# Substitutions in a minibinder against RelE

The target is the bacterial addiction module toxin RelE.

Target sequence: MKFIVEKLPAAAAEINALEQSQKELLNKEYETIEKQGLEYVRVRPLQKEIFEIKSNELRSLFKYKAGAIIVIGVVFVKKTQKTPKEKIKLAIKRLKEV

Starting binder sequence: SEFERAVERLDRVLERLGRLGARLGPRLDTDRAEDRFSRAVVRVSPIAASAPNAPELLREARRVAEPRMRRFKRILREAASQ

Predicted complex (target, then binder):
């Protein structure tokens, strides 16, 4: 099932701050979602409608939107085994109106 | 409907994980269990987002997912406490 990948301005800024190889990996993951579907990337539910894409050390927190859209709200480099609660709270806040 | 079938699959996965957790207790492979649960849950929301009545169905997807996520966490907690 193919989805359109949208990015909030703040998430786009976080992506732009990544190392070039990390940006390339993430863009390829989003392209895979758009061309092949979500089943071809690693997705995990978190809480409150927030989902997580795992791309090596990178994490994209997103929410589903009507029209076969996912909206990327937070992007970060994972430094621990567990997704930080502060990142989850930030995603909930940023994606509240989606 | 496809949505209802996805929710039924999620419930079957939870039932199997519950039995497995009861049998294995602390030996339950929690990474594998989370992966199985995650795959089942993530099938529900894409179906809802793609439907002609997506706003309504996305609300329903959220409503059905929350108690099942709580049940999964309970399964893990109970297995660990054996």
């Amino acid at each position: 099932m193919k989805f359109i990948v949208e990015k909030l301005p703040a998430a786009a800024a976080e992506i732009n701050a990544l190392e070039q190889s990390q940006k390339e990996l993430l863009n390829k993951e989003y392209e895979t979602i758009e061309k092949q579907g979500l089943e071809y990337v690693r997705v995990r539910p978190l809480q409150k409608e927030i989902f997580e894409i795992k791309s090596n050390e990178l994490r994209s927190l997103f929410k589903y939107k009507a029209g076969a859209i996912i909206v990327i709200g937070v992007v970060f480099v994972k430094k621990t085994q567990k997704t930080p609660k502060e990142k989850i709270k930030l995603a909930i806040k940023r994606l509240k109106e989606v | 409907s496809e949505f209802e079938r996805a929710v039924e699959r999620l419930d079957r996965v939870l039932e199997r994980l519950g039995r497995l957790g009861a049998r294995l207790g602390p030996r339950l492979d929690t990474d594998r269990a989370e992966d199985r649960f995650s795959r089942a849950v993530v099938r529900v929301s894409p179906i809802a987002a793609s439907a002609p009545n997506a706003p309504e169905l996305l609300r329903e997807a959220r409503r059905v997912a929350e108690p099942r996520m709580r049940r999964f966490k309970r399964i893990l907690r109970e297995a660990a406490s054996q």

All structures and binding changes described here are computed predictions, and none has been checked by experiment.

(1) The A49→M variant's predicted affinity sinks below that of the starting design, which remains the running best. In binder helix 2, A49 rests against target F3 and Y64, while its backbone hydrogen-bonds to that of target G67 and A68. The variant cannot be placed reliably on the target, so its contacts are unknown. Such a close backbone approach plausibly leaves little room for methionine.

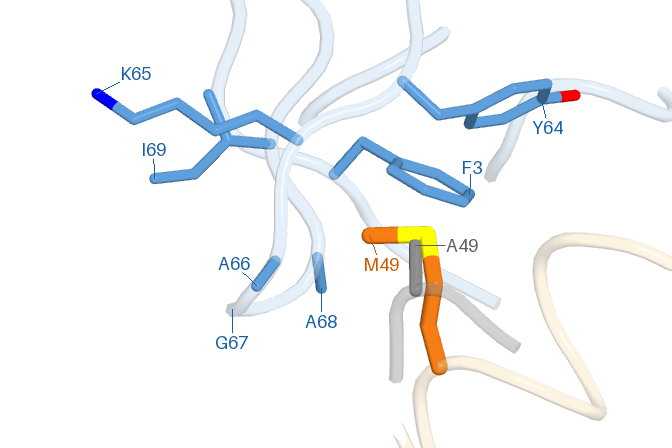
Binder A49→M, with the old side chain gray, the new one orange and target residues, including F3, Y64, G67 and A68, blue. In every panel, a dashed line is a polar contact in that particular model; only those that persist from model to model count as bonds in the text.

(2) S38→V + A49→D is of interest because it is predicted to impair binding. In helix 2, the original S38 lies against target R44, but the variant yields no trustworthy bound structure for comparison. Burying aspartate beside the target's aromatic rings could be costly, although this trial cannot separate the two substitutions.

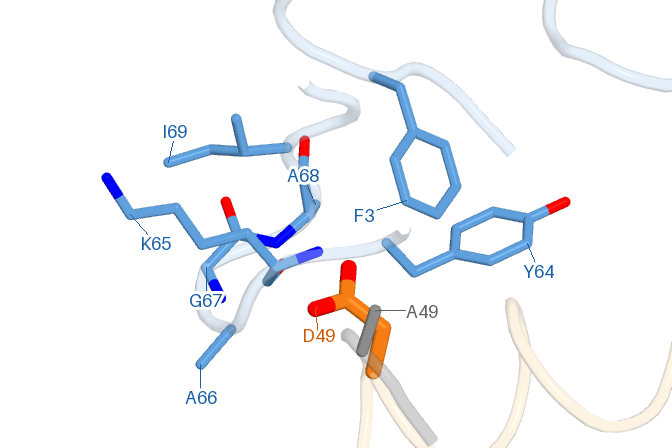
Binder A49→D, overlaid on the earlier design's pose, near target F3, Y64, G67 and A68.

(3) Grafting S45→Y onto the running best greatly improves its modelled grip on the target. The helix 2 serine contacts only target Y64, whereas tyrosine reaches both F51 and Y64. Its ring probably covers aromatic surface that serine is too short to bury. S45→Y is carried forward.

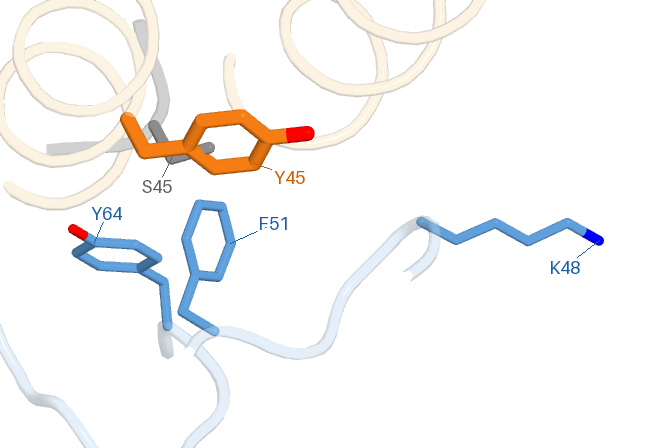
Binder S45→Y with target K48, F51 and Y64.

(4) The A49→L variant's predicted affinity falls far below the running best. Leucine touches target M1 as well as F3 and Y64, but the backbone hydrogen bonds to target G67 and A68 disappear. Binder A54 and P55, in helix 3, also lose target A66, suggesting that the larger side chain pushes the binder away from this loop.

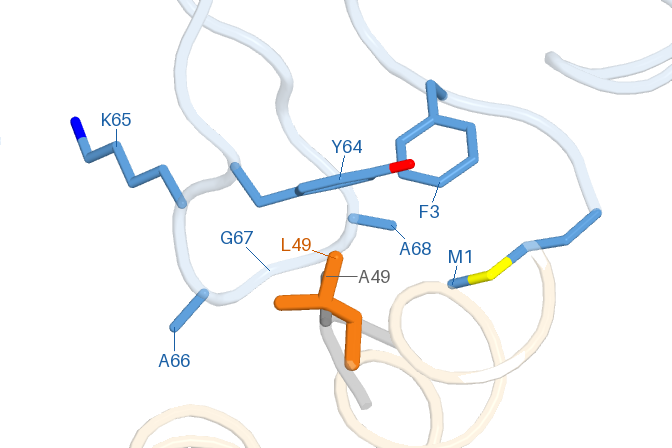
Binder A49→L with target M1, F3 and Y64 through A68.

(5) R36→L merits a look because it does not appreciably move computed binding. Neither arginine nor leucine at this helix 2 position makes a lasting contact with the target, which probably explains the indifference. The substitution is not retained.

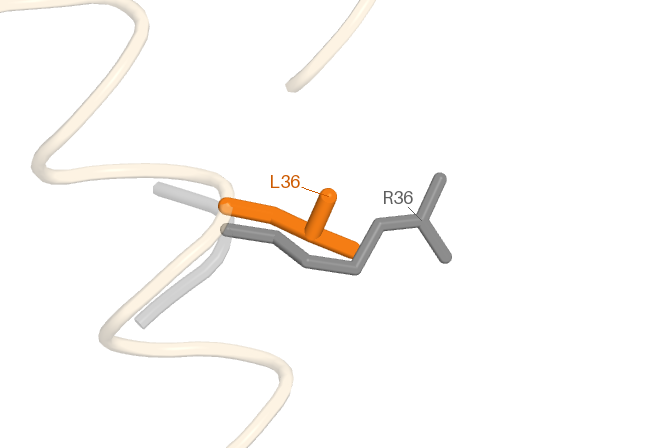
Binder R36→L, with no target residue near enough to draw.

(6) Adding V42→I + R62→G to the running best leaves its predicted grip about the same. In helix 2, isoleucine meets target V43 just as valine does. In helix 3, glycine gives up arginine's salt bridge to target E49. Either that bridge contributes little or isoleucine offsets its loss, and the pair is not adopted.

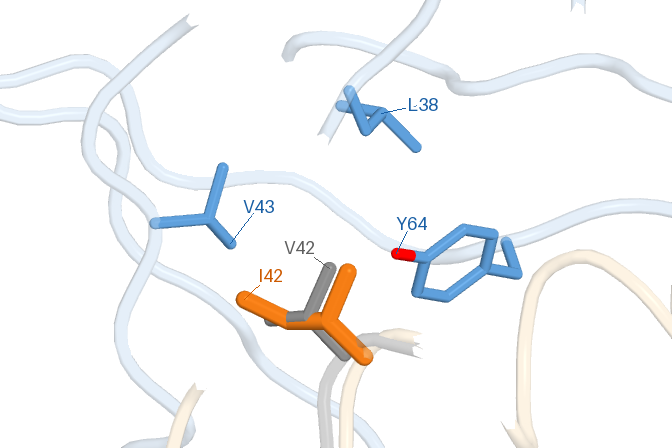
Binder V42→I with target L38, V43 and Y64.

(7) The S50→A + R62→G variant's predicted affinity rises above the running best. Alanine keeps the helix 2 serine's contact with target M1, while glycine loses the salt bridge to target E49 and only grazes target K48. A methyl group may suit the nonpolar methionine better than a hydroxyl does, but neither substitution is tested alone. Both are carried forward.

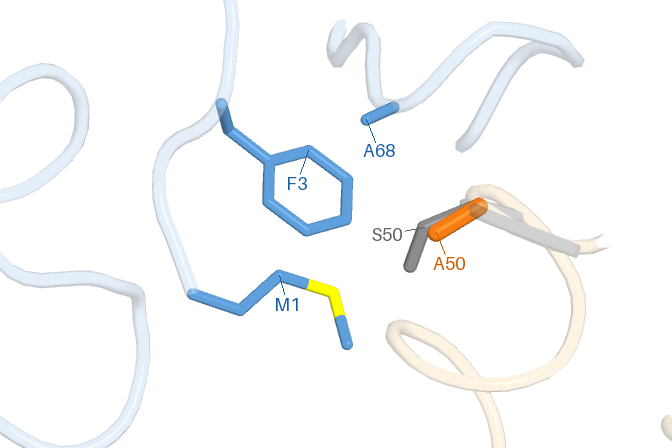
Binder S50→A with target M1, F3 and A68.

(8) I47→V + A49→M is worth noting because it impairs modelled binding. In helix 2, valine loses isoleucine's faint contact with target M1. Binder M49 reaches more target residues than alanine does, including M1 and A66, but forfeits the backbone hydrogen bonds to G67 and A68. The extra packing seems a poor exchange, though valine may share the blame.

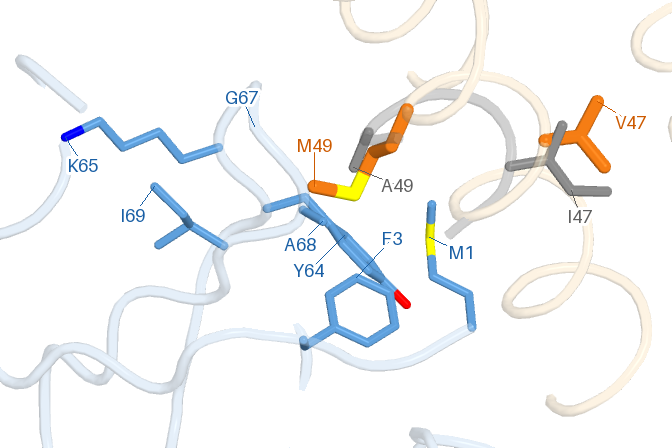
Binder I47→V + A49→M near target M1, F3, Y64, G67 and A68.

(9) Grafting L58→F onto the running best greatly loosens its predicted grip. The helix 3 leucine lies against target K65, whereas phenylalanine meets target Y64 instead, and binder P55 loses target A66. The rigid ring may unseat helix 3 from the target loop.

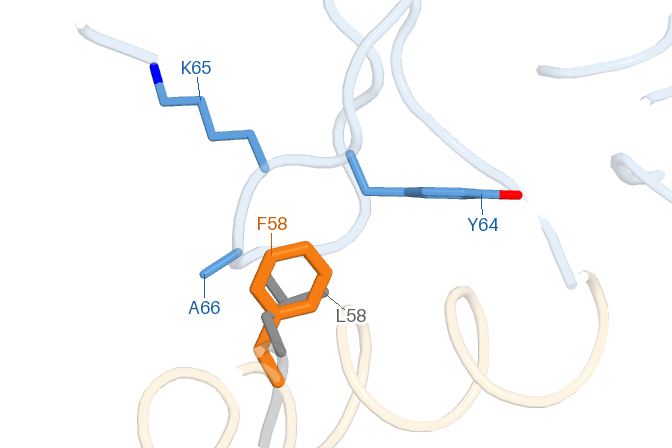
Binder L58→F with target Y64, K65 and A66.

(10) The Y45→W variant's computed affinity drops below the running best. Tryptophan still contacts target F51 and Y64 but lacks tyrosine's hydrogen bond to the backbone of target K48. That loss, or a poorer fit of the larger ring, may account for the decline.

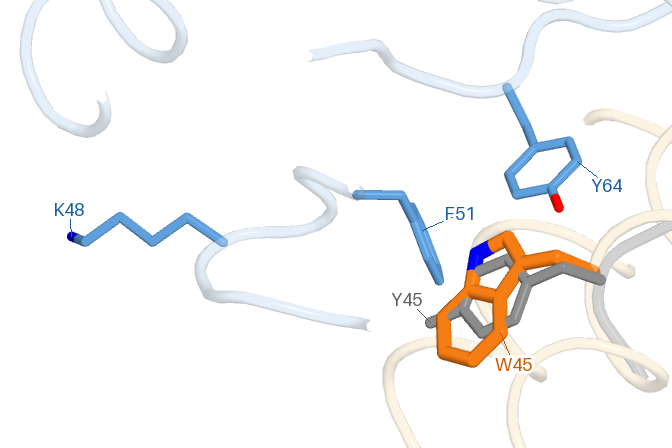
Binder Y45→W with target K48, F51 and Y64.

(11) Y45→E deserves attention because it is predicted to impair binding severely. Glutamate also reaches target F51 and Y64 and also loses the hydrogen bond to target K48. The heavier penalty relative to tryptophan suggests that this aromatic patch prefers a ring to a charged group that is costly to remove from water.

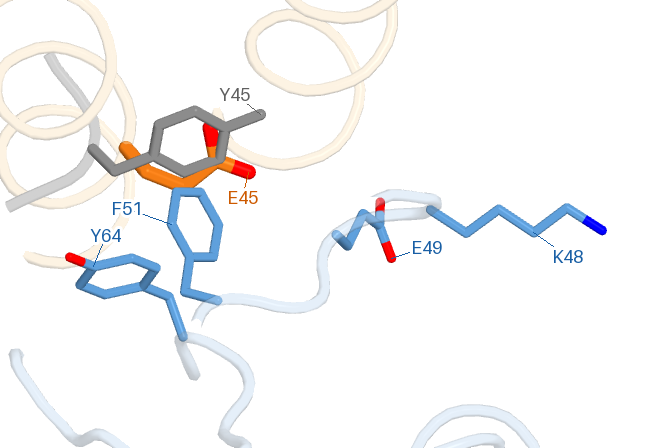
Binder Y45→E with target K48, E49, F51 and Y64.

(12) Introducing P46→L + I47→V greatly loosens the running best's modelled grip. In helix 2, P46 sits against target F3 and Y64. Leucine keeps F3 but trades Y64 for target M1 and E39, and binder A49 loses Y64 too. Valine again gives up the marginal contact with target M1. Crowding by leucine is a plausible cause, but it is not isolated here.

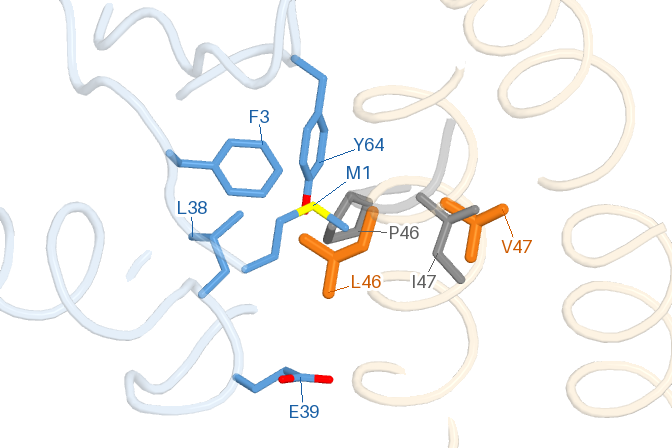
Binder P46→L + I47→V with target M1, F3, L38, E39 and Y64.

(13) The A49→I + M69→T variant's predicted affinity sinks far below the running best. Isoleucine loses target Y64 and the backbone hydrogen bonds to target G67 and A68. In helix 3, M69 lies against target P45 and Q47, whereas the shorter threonine only brushes P45 and L46. Either loss could matter, and a new salt bridge from binder E34 to target K54 does not rescue the design.

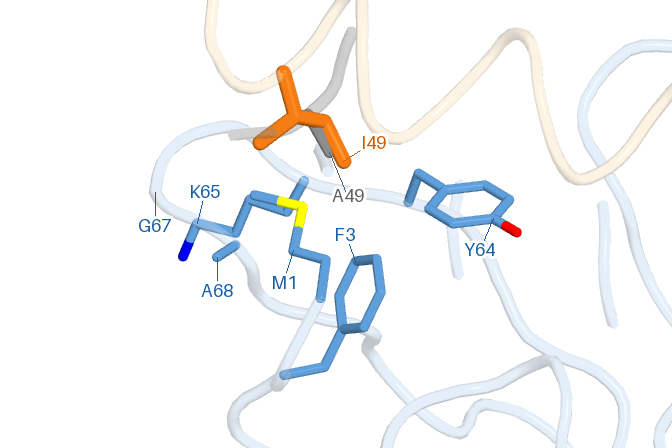
Binder A49→I near target M1, F3, Y64, G67 and A68.

(14) V41→K is of interest because it sharply impairs computed binding. Both side chains reach target P45 from helix 2, and binder S38 gains a contact there, so the contacts alone do not explain the result. Lysine may be placing a charge against a nonpolar surface better served by valine.

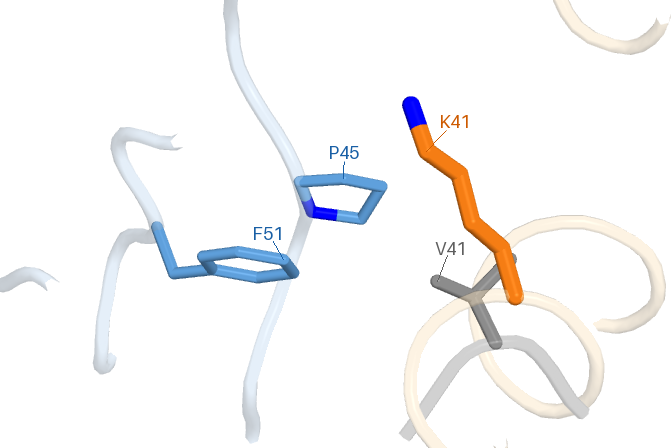
Binder V41→K with target P45 and F51.

(15) Grafting I47→E onto the running best greatly weakens its predicted grip. Isoleucine and glutamate both merely skim target M1, while binder V42 and L58 gain contacts with target F51 and Y64, respectively. These changes offer no clear reason for so large a loss.

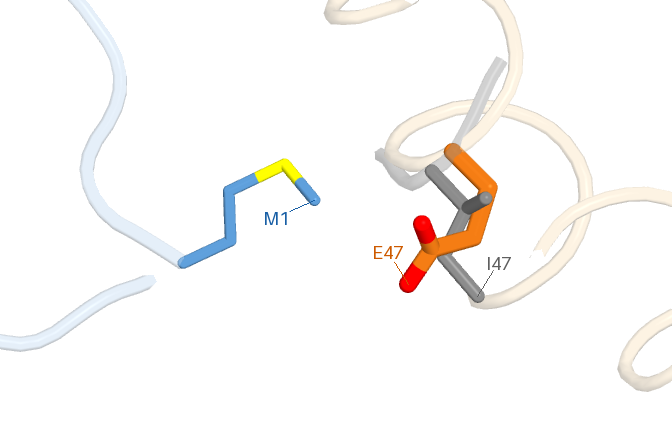
Binder I47→E with target M1.

(16) The A49→M variant, now built on the current running best, has a lower predicted affinity than its parent. Methionine gains contacts that include target M1 and I69 but loses the backbone hydrogen bonds to G67 and A68. Binder P46, A50 and A54 also part from target Y64, M1 and A66, respectively. The resemblance to trial 8 suggests that methionine alone is enough to disturb this region.

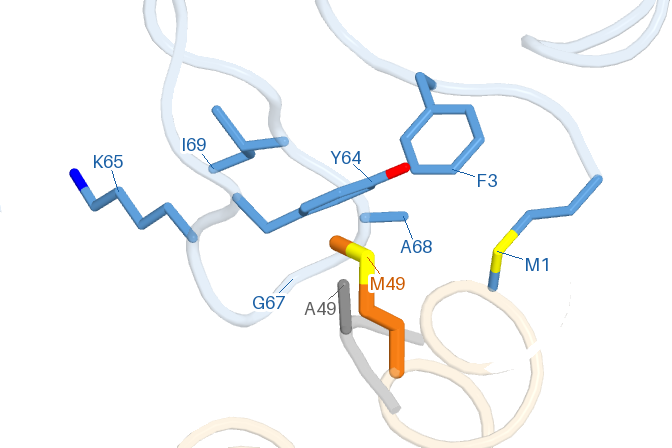
Binder A49→M near target M1, F3, Y64, G67, A68 and I69.

(17) P46→A merits a look because it greatly improves predicted binding. Alanine keeps proline's contact with target F3 but not Y64. Binder V41 and V42 now both reach target F51, and binder R39 hydrogen-bonds to the backbone of target E39. Alanine restores the backbone NH that proline lacks without adding bulk, which may let helix 2 settle more closely along the target. P46→A is carried forward.

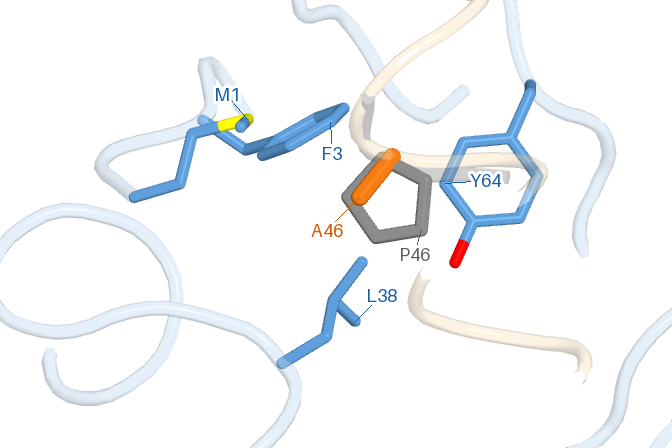
Binder P46→A with target M1, F3, L38 and Y64.

(18) Adding Y45→W + A46→T to the running best leaves its modelled grip essentially unchanged. Tryptophan keeps target F51 and Y64 and adds E49, while threonine keeps target F3 and hydrogen-bonds to Y64. Binder L58 loses target Y64. Threonine may offset the penalty seen in trial 10, or tryptophan may cost less now that tyrosine no longer bonds to target K48. The pair is not retained.

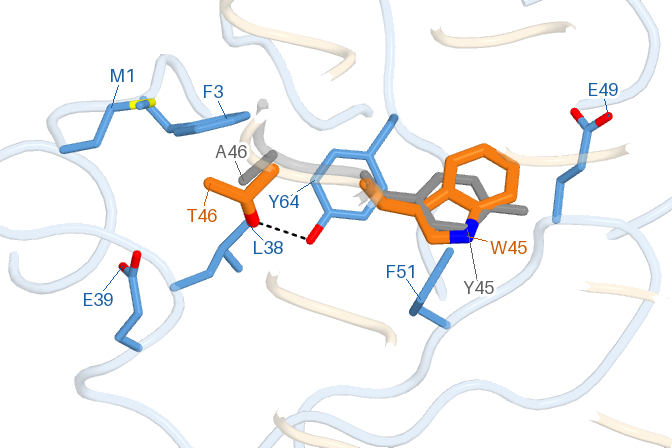
Binder Y45→W + A46→T near target F3, E49, F51 and Y64.

The best design overall is that of trial 17, which carries S45→Y + P46→A + S50→A + R62→G. It is predicted to bind far better than the starting design, and its interface is modelled with confidence.

Final binder sequence: SEFERAVERLDRVLERLGRLGARLGPRLDTDRAEDRFSRAVVRVYAIAAAAPNAPELLREAGRVAEPRMRRFKRILREAASQ

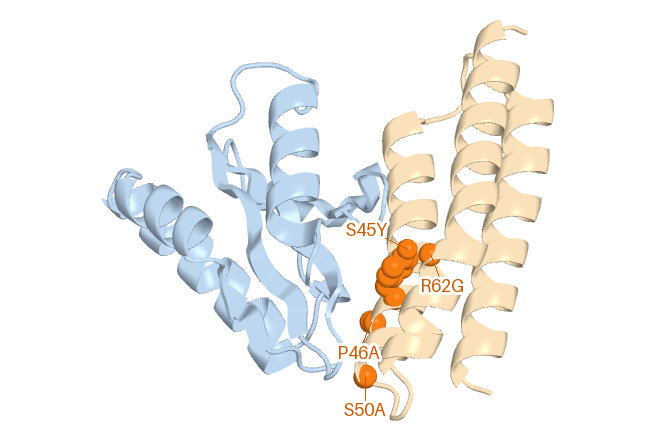
The final complex, with the target pale blue, the binder pale orange and the side chains that differ from the start as orange spheres.

The predictions favor a binder whose helix 2 fits closely over target F3, F51 and Y64. Binder position 45 does best with an aromatic ring spanning target F51 and Y64, with tyrosine the safer choice. Position 46 favors a small residue such as alanine over proline. Position 49 favors alanine over every replacement tried, apparently because it lets the backbone pair with target G67 and A68.

Around this core, the favored binder side chains are mostly nonpolar: V41 and V42 against target V43, P45 and F51, A50 against target M1, A54 and P55 against target A66, L58 against target Y64 and K65, and M69 against target P45. Binder E34 and R39 add polar links to target R44 and E39, whereas the salt bridge from binder position 62 appears dispensable. The predictions disfavor added bulk at binder position 49, phenylalanine at 58, lysine at 41, glutamate at 45 or 47, and possibly leucine at 46.